User: The target is single-stranded DNA-binding protein from Bradyrhizobium, possibly just one domain of it.

Target sequence: MSIEAAFFGTLGRDAECKTSGAGKNYLRLNVRVGDGKDQQWITVAVFDDDALARADKMTKGARVYTEGRLSVSEWTGTDGAKRLGLSVMASHCRLAHIGRLKRDLDALAGRSF

Starting binder: NEEEEELESEESFYMFFLYFRMSGMFEQMMAEGMSKKEIYKNMKKIFKEEGVSEELVKMLFNKVLAEQ

Structure prediction before any mutation:
Amino acid sequence: MSIEAAFFGTLGRDAECKTSGAGKNYLRLNVRVGDGKDQQWITVAVFDDDALARADKMTKGARVYTEGRLSVSEWTGTDGAKRLGLSVMASHCRLAHIGRLKRDLDALAGRSF
Amino acid sequence: NEEEEELESEESFYMFFLYFRMSGMFEQMMAEGMSKKEIYKNMKKIFKEEGVSEELVKMLFNKVLAEQ
Repeated sequence: MSIEAAFFGTLGRDAECKTSGAGKNYLRLNVRVGDGKDQQWITVAVFDDDALARADKMTKGARVYTEGRLSVSEWTGTDGAKRLGLSVMASHCRLAHIGRLKRDLDALAGRSF
Repeated sequence: NEEEEELESEESFYMFFLYFRMSGMFEQMMAEGMSKKEIYKNMKKIFKEEGVSEELVKMLFNKVLAEQ
């Protein structure tokens, strides 16, 4: 079963540039979505040329926005707990704007009395 | 013809996405300390329930192993 998903997330490691069996280059991303105990890891494949051109900026800790086809599989971990294998074939993936931190700092300054 | 080309493209996408899903779960299972043998047994179960042949699962698993 597949679902179309859209999400923001954070790269857990540098993007890897790979080549499919059909000879197409793509990026492999490991994206953390959510915070705290509810966070999930999603493995993302990106074939978009614009994303490939920015691969050197897609490093650990970078924030990204992703849209694409989601696949969910369930497996049992070594401790008996259920695990989800989450994979996305992205139709769109881009770096999120870093200016959020600047706006957050400005908002805090305005609220400090 | 276009219908044949579209079917071949959809099969290529399907095959790639099976491989990609397997590679992602492989990393997670390795991180939990599963042996490659245990991982392969899990992959057979997961993909058999989706109607994927054992031959295809084996071929894709060997491809994932070779890329480690």

Reply: All structures and binding outcomes here are computed predictions, not measurements.

User: Say whether the binder mutations F13M and F17E hurt or help binding.

Reply: They are predicted to help. Both sit in the first helix. Phe17 lay against the target's Ser71, Ser87, Val88 and Met89; Glu17 keeps Met89 and adds a salt bridge to Arg69. Met13 only grazes Met89, where Phe13 packed. The charge pair may outweigh the lost packing, though neither mutation appears alone. This mutant becomes the best design so far, and both mutations carry forward.

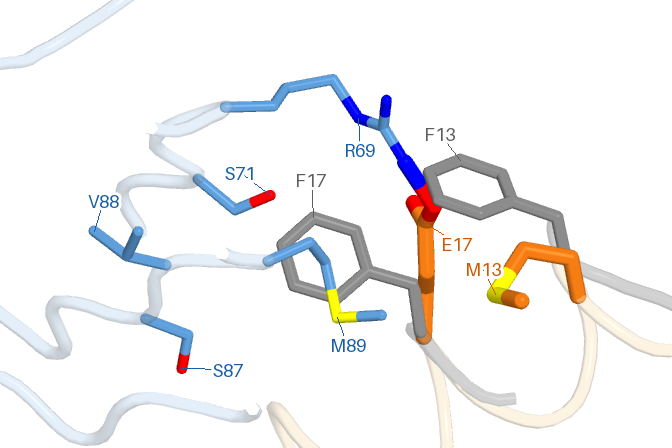
F17E and F13M near the target's Arg69 and Met89, with old side chains gray, new ones orange and target residues blue. Throughout, dashed lines are the polar contacts of just the one model drawn; the text goes by what most predictions agree on, which may be fewer bonds.

User: What is the expected effect of adding F16V, E27R and N42H?

Reply: Binding is expected to diminish sharply, and no reliable complex emerges. The binder's Phe16 rested among the target's Ser20, Tyr26, Ala45, Phe47 and Met89, a patch valine may be too small to fill. Arg27 also puts positive charge where Glu27 paired with the target's Arg13 and Arg28. Either could matter; Asn42, in the second helix, hardly made contact.

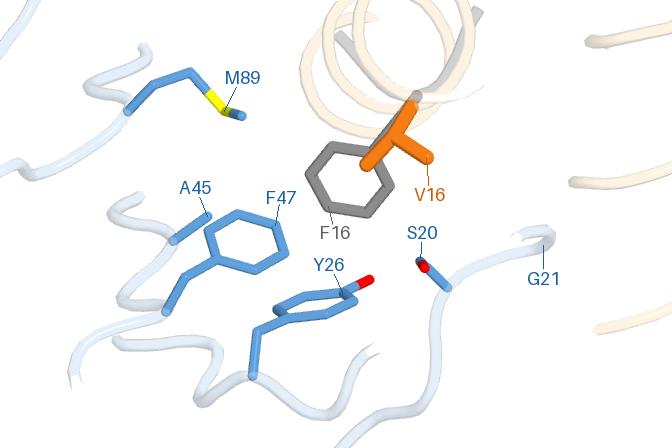
F16V beside the target's Tyr26, Ala45, Phe47 and Met89.

User: How's binding affected by Y19V, R21S and G24A?

Reply: Negatively, in the prediction. Arg21 lay against the target's Ser71 and hydrogen-bonded to Ser73, while the shorter Ser21 merely brushes Ser87. Val19 loses a faint contact with the target's Tyr26, and the binder's Ser23 loses its backbone hydrogen bond to Arg28. Ala24 gains packing on the target's Thr43, apparently too little to compensate.

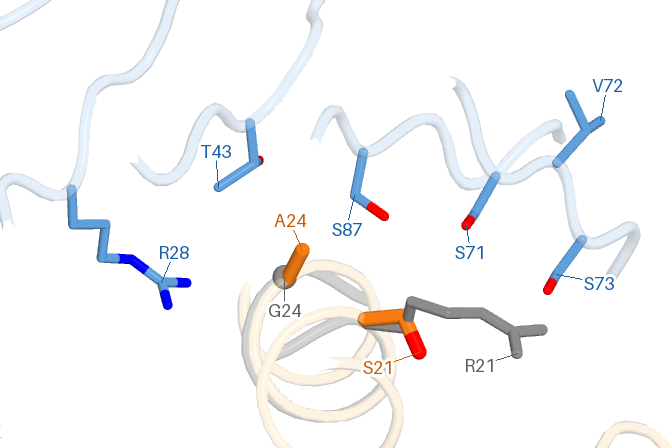
R21S and G24A with the target's Thr43, Ser71, Ser73 and Ser87.

User: Do S23Q and E50R hurt or help?

Reply: They are predicted to hurt badly. Ser23 hydrogen-bonded to the target's Arg28 through both backbone and side chain; Gln23 packs there but keeps only the side-chain bond. Arg50 loses a marginal contact with the target's Ser73, and the binder's Met25 leaves Gly85. These modest changes don't explain so large a drop.

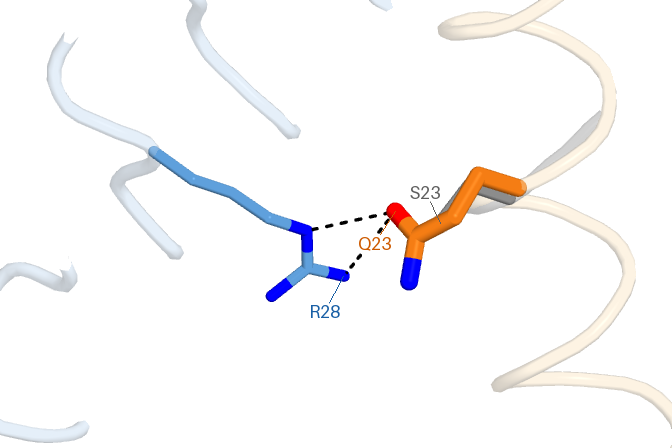
S23Q next to the target's Arg28.

User: What should I expect from M29V and E32Y?

Reply: Weaker predicted binding. Val29 still packs on the target's Trp75. Tyr32 trades Glu32's salt bridge with the target's Arg83 for packing, and adds hydrogen bonds to Thr78 and Asp79. However, the binder's Met25 loses Trp75 and Gly85, and its Lys45 comes close to the target's like-charged Lys82, which may offset those gains.

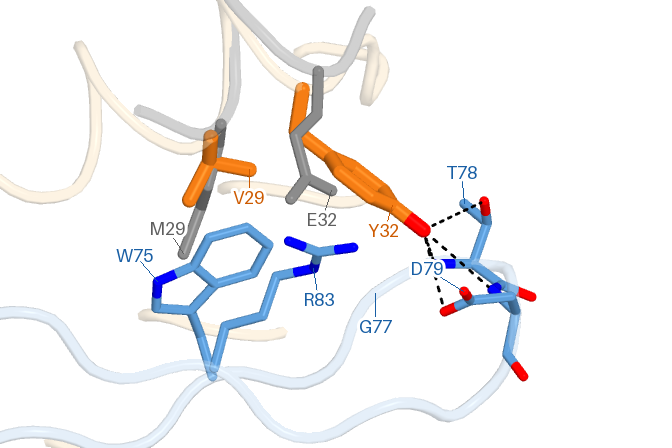
E32Y and M29V by the target's Trp75, Thr78, Asp79 and Arg83.

User: How's binding affected by E27T, E32N and N42Q?

Reply: It isn't, really, according to the prediction. The salt bridges from Glu27 and Glu32 disappear, but Thr27 hydrogen-bonds to the target's Arg28, Asn32 to Thr78, and Gln42 to the Thr76 backbone. Polar contacts may be standing in for the charge pairs. The best design so far is unchanged.

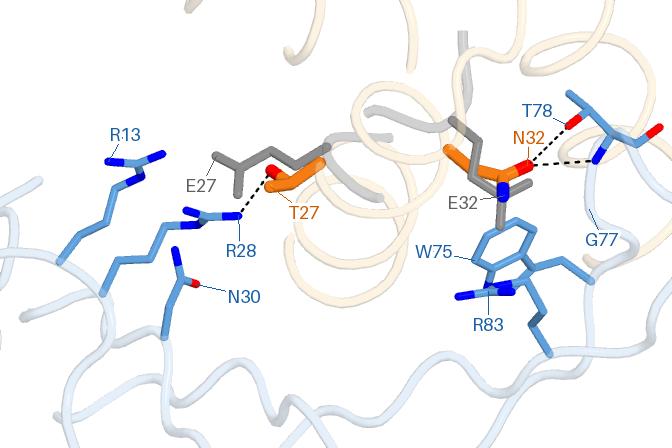
E32N and E27T with the target's Arg13, Arg28, Thr78 and Arg83.

User: Say whether R21Q, M29G and E67A hurt or help.

Reply: They hurt greatly, in the model. Gln21 hydrogen-bonds to the target's Ser71 instead of Ser73. Gly29 gives up methionine's packing on the target's Trp75, which the binder's Glu32 also loses. Position 67, in the third helix, barely reaches the target's Lys18 either way. Glycine is a plausible cause, since it removes a hydrophobic contact and tends to destabilize helices.

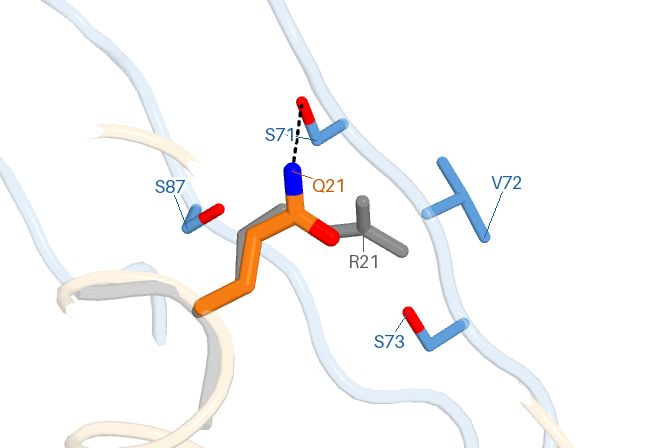
R21Q near the target's Ser71 and Ser73.

User: What is the expected effect of E17K and R21I?

Reply: They are expected to diminish binding. Lys17 loses the salt bridge to the target's Arg69 and the packing on Met89. Ile21 still meets the target's Ser71, but its hydrocarbon side chain cannot hydrogen-bond to Ser73. Both positions give up a polar interaction, so either could contribute.

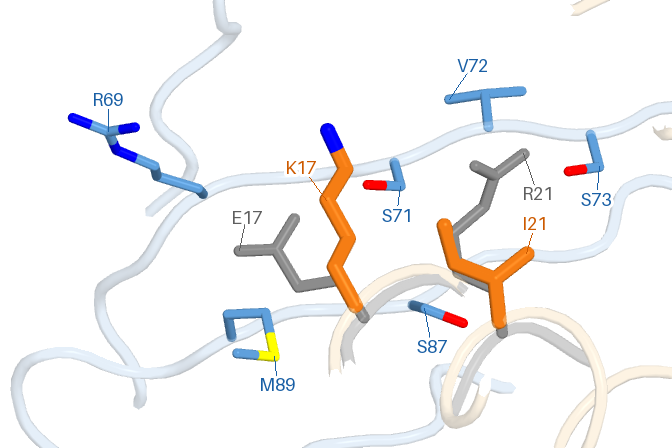
R21I and E17K with the target's Arg69, Ser71, Ser73 and Met89.

User: How's binding affected by F20L and R21Q?

Reply: Predicted binding hardly changes. Leu20 keeps the target's Thr43, Ala45 and Ser87 but loses Tyr26, Arg28 and Val44. Gln21 preserves arginine's contacts with the target's Ser71 and Ser73. A smaller hydrophobe and a neutral hydrogen-bonding residue seem tolerable together, but neither is carried forward from this mutant.

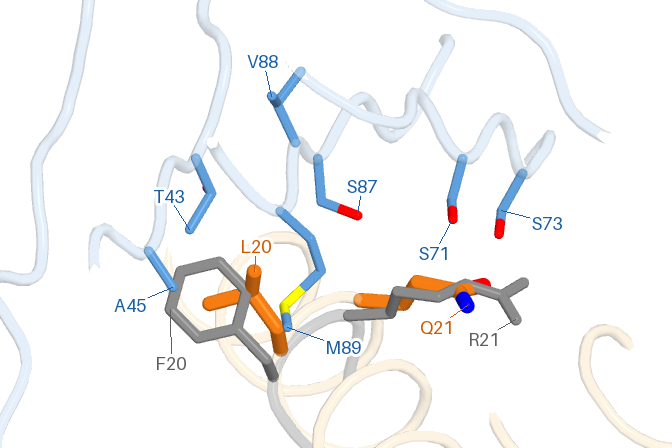
F20L and R21Q by the target's Thr43, Ala45, Ser71 and Ser73.

User: Do M25V and I46V hurt or help?

Reply: The prediction is that they hurt. Met25 spanned the target's Ser73, Trp75 and Gly85, whereas Val25 reaches only Trp75. Val46, in the second helix, packs on that tryptophan, which Ile46 only skimmed. Valine's shorter reach at 25, or its poorer fit to a helix, may account for the decline.

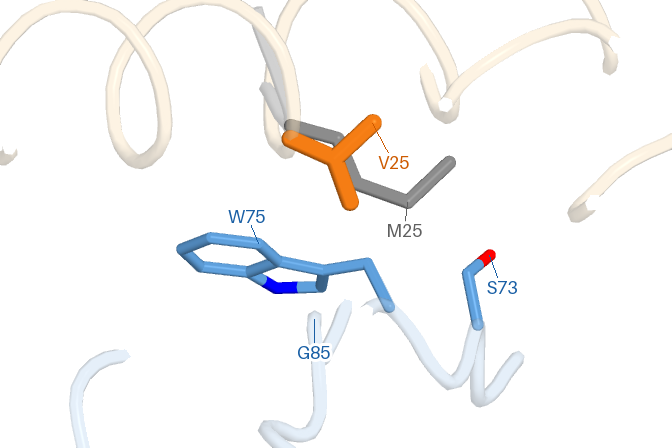
M25V against the target's Ser73, Trp75 and Gly85.

User: What should I expect from F20Q, Q28K and E32Y?

Reply: Much weaker predicted binding. Gln20 hydrogen-bonds to the target's Tyr26 and Arg28 but abandons packing on Thr43, Val44 and Ser87. Lys28 moves from the target's Trp75 to Trp41. Tyr32 again loses the Arg83 salt bridge, and the binder's Met34 leaves Gly77 and Thr78. A polar amide may suit position 20 poorly, though the effects can't be separated.

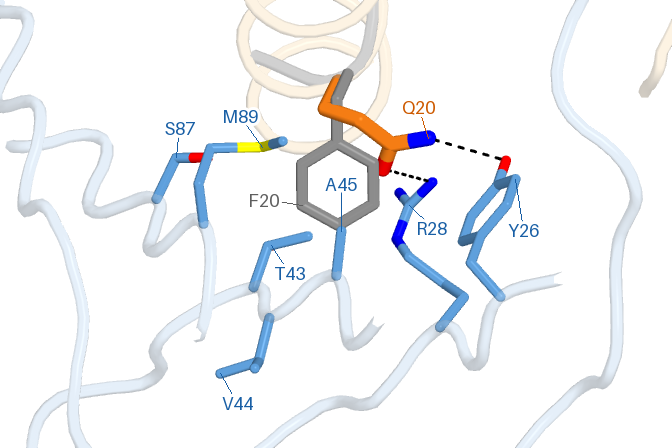
F20Q among the target's Tyr26, Arg28, Thr43 and Ala45.

User: How's binding affected by E27Y and N42I?

Reply: It is predicted to suffer. Glu27 paired with the target's Arg13 and Arg28, while Tyr27 finds no lasting partner. Ile42, like Asn42, scarcely touches the target's Trp75. Unlike the earlier threonine, tyrosine offers Arg28 no replacement hydrogen bond, which may explain the loss.

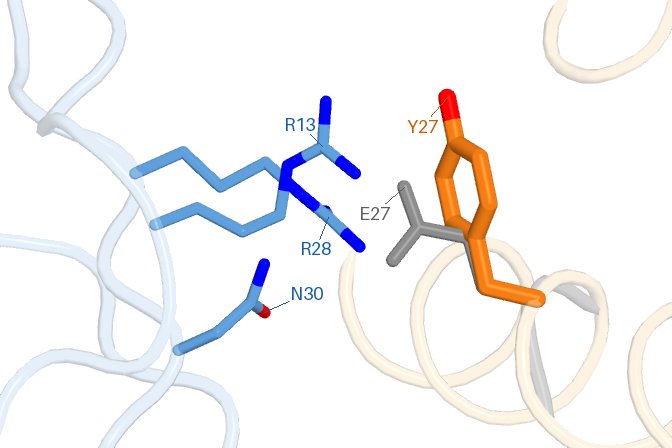
E27Y near the target's Arg13, Arg28 and Asn30.

User: Say whether F16Y and Q28K hurt or help.

Reply: They are predicted to hurt severely, leaving no dependable binding arrangement. Tyr16 adds a hydroxyl where phenylalanine fitted against the target's largely hydrophobic Tyr26, Ala45, Phe47 and Met89, so crowding or burying that group could be costly. But Lys28, replacing a glutamine that lay on the target's Trp75, has now appeared in two much poorer mutants and is also suspect.

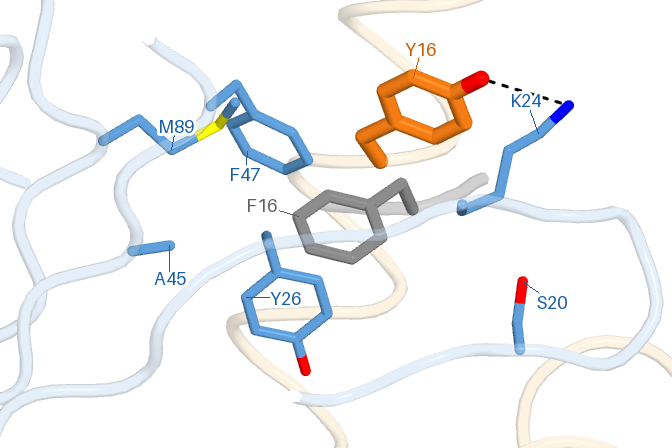
F16Y with the target's Ser20, Tyr26, Phe47 and Met89.

User: What is the expected effect of F20Y, M29G and N42T?

Reply: Binding is expected to fall steeply, and the binder cannot be placed with confidence. Tyr20 brings a hydroxyl to phenylalanine's site by the target's Thr43, Val44 and Ala45, while Gly29 again removes a side chain from Trp75. Either seems a likelier cause than the peripheral Thr42.

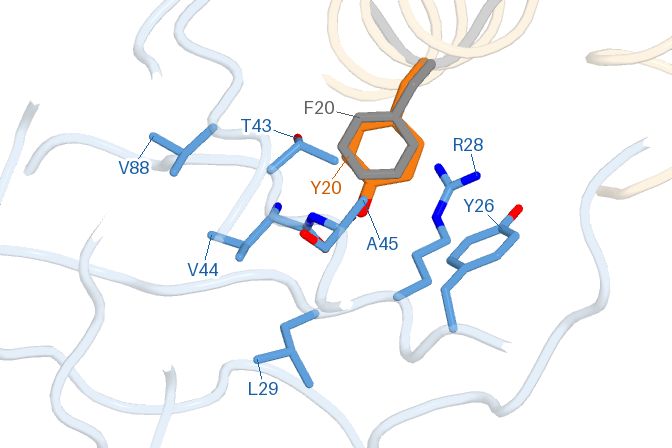
F20Y beside the target's Tyr26, Thr43, Val44 and Ala45.

User: How's binding affected by R21Q and Q28G?

Reply: Negatively, the model suggests. Gln21 stays on the target's Ser71 but misses the Ser73 hydrogen bond this time, and Gly28 loses most contact with Trp75. Since Gln21 was tolerated alongside Leu20, I suspect the glycine, which may also loosen the helix.

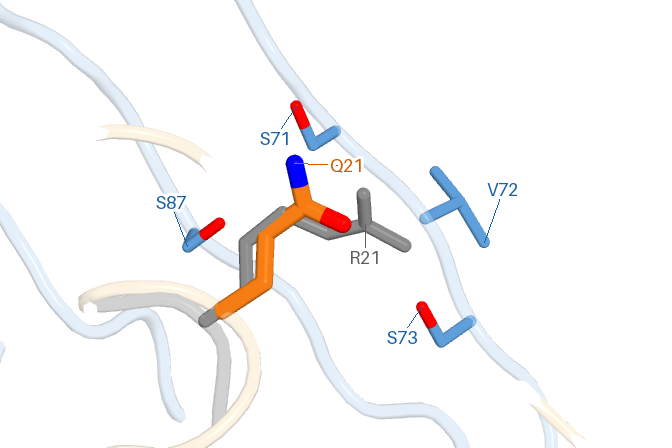
R21Q alongside the target's Ser71, Val72 and Ser73.

User: Do E3I, L7F and F20L hurt or help?

Reply: They are predicted to help. Positions 3 and 7, in the binder's N-terminal loop, had no stable contacts; Ile3 and Phe7 now both pack on the target's Phe47 and Met89. The binder's Glu6 also meets Phe47, and its Glu4 pairs with Arg69. Leu20 keeps the target's Arg28, Thr43, Ala45 and Ser87, losing Tyr26 and Val44. Covering more hydrophobic surface plausibly drives the gain, though no mutation is isolated. All three carry forward in the new best design so far.

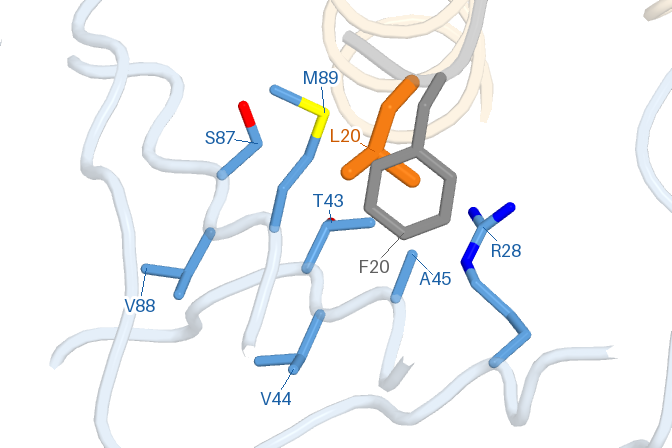
F20L with the target's Arg28, Thr43, Ala45 and Ser87.

User: What should I expect from E6D, L20K and E32V?

Reply: A large drop in predicted binding, with no trustworthy complex. Lys20 puts a positive charge where leucine packed, beside the target's Arg28. Val32 cannot reproduce glutamate's side-chain bonds to the target's Thr78 and Arg83, and Asp6 shortens a residue that touched Phe47. Burying lysine is a plausible main cost.

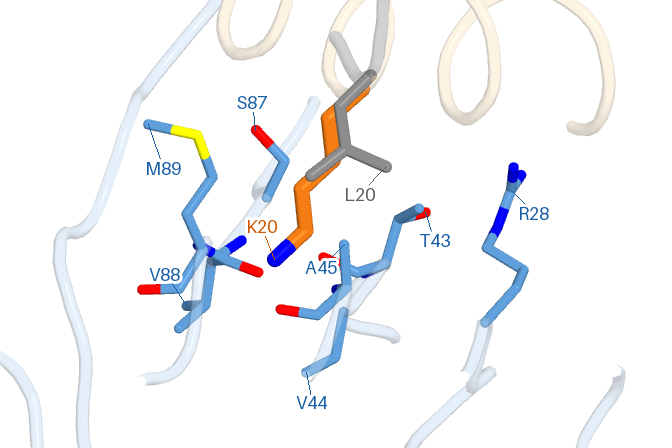
L20K laid onto the earlier design's pose, near the target's Arg28, Thr43 and Ala45.

User: How's binding affected by L20F and E27Q?

Reply: It is predicted to weaken. Phe20 regains the target's Tyr26 and Val44, but Gln27 exchanges two salt bridges and the Asn30 hydrogen bond for a hydrogen bond to Arg28. The binder's Glu4 and Glu67 also lose their pairings with Arg69 and Lys18. Lost charge pairs may outweigh the added packing, although Thr27 was tolerated in another combination.

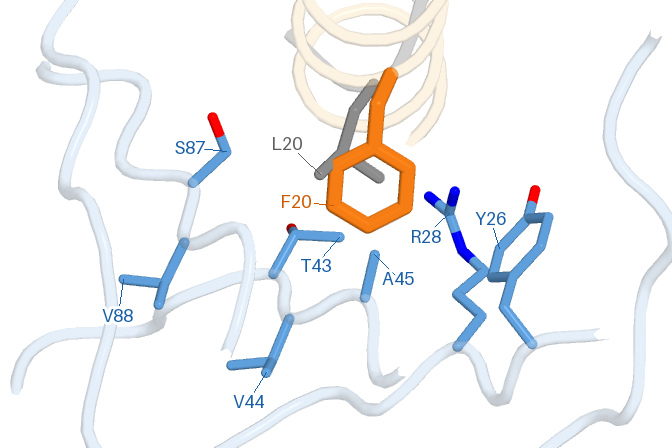
L20F among the target's Tyr26, Arg28, Val44 and Ala45.

User: Say whether Y14R and Q28E hurt or help.

Reply: Neither, in the prediction. Position 14 makes no consistent target contact with either residue, and Glu28 lies on the target's Trp75 as the similarly shaped Gln28 did. The binder's Leu20 loses Arg28 at no apparent cost. Neither mutation is kept.

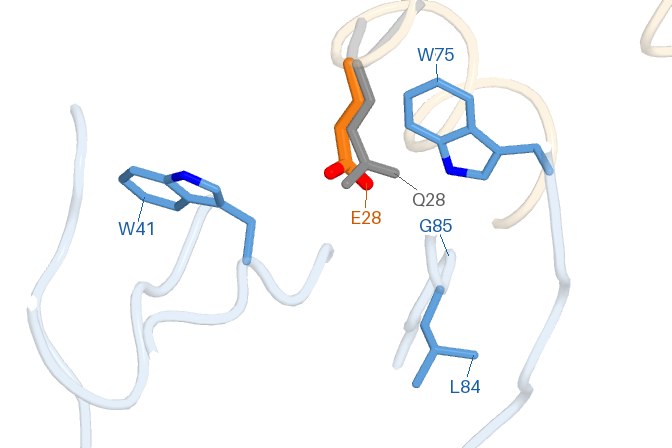
Q28E by the target's Trp41 and Trp75.

User: Which design is best overall, and what does this target want?

Reply: The best carries E3I, L7F, F13M, F17E and F20L. It is predicted to bind far better than the start, with a confidently modelled interface.

Final binder: NEIEEEFESEESMYMFELYLRMSGMFEQMMAEGMSKKEIYKNMKKIFKEEGVSEELVKMLFNKVLAEQ

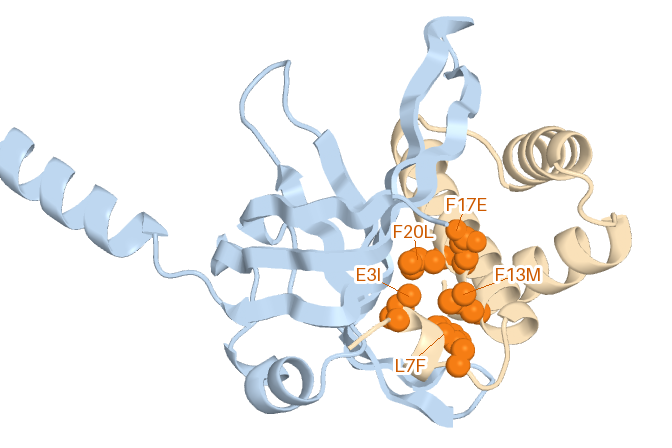
The whole final complex, with the target pale blue, the binder pale orange and side chains that differ from the start as orange spheres.

The predictions favor hydrophobic cover of the target's strands and neighboring Phe47: binder Ile3, Phe7 and Phe16 over Phe47 and Met89, and leucine or phenylalanine at 20 over Thr43 and Ala45. The target's Trp75 is best served by substantial side chains, such as the binder's Met25, Met29 and Met34, with glutamine or glutamate at 28.

Around that packing, they favor acids facing the target's arginines: Glu4 at Arg69, Glu27 at Arg13 and Arg28, and Glu32 at Arg83, though hydrogen-bonding substitutes at 27 and 32 were tolerated in one mutant. In the final model, the binder's Glu17 hydrogen-bonds to the target's Ser71, Arg21 to Ser73, and Ser23 to Arg28.

Most of the evidence comes from combined mutations, but the predictions argue against replacing Phe16, polar or charged residues at 20, glycine at 28 or 29, valine at 25, and positive charge at 17, 27 or 28.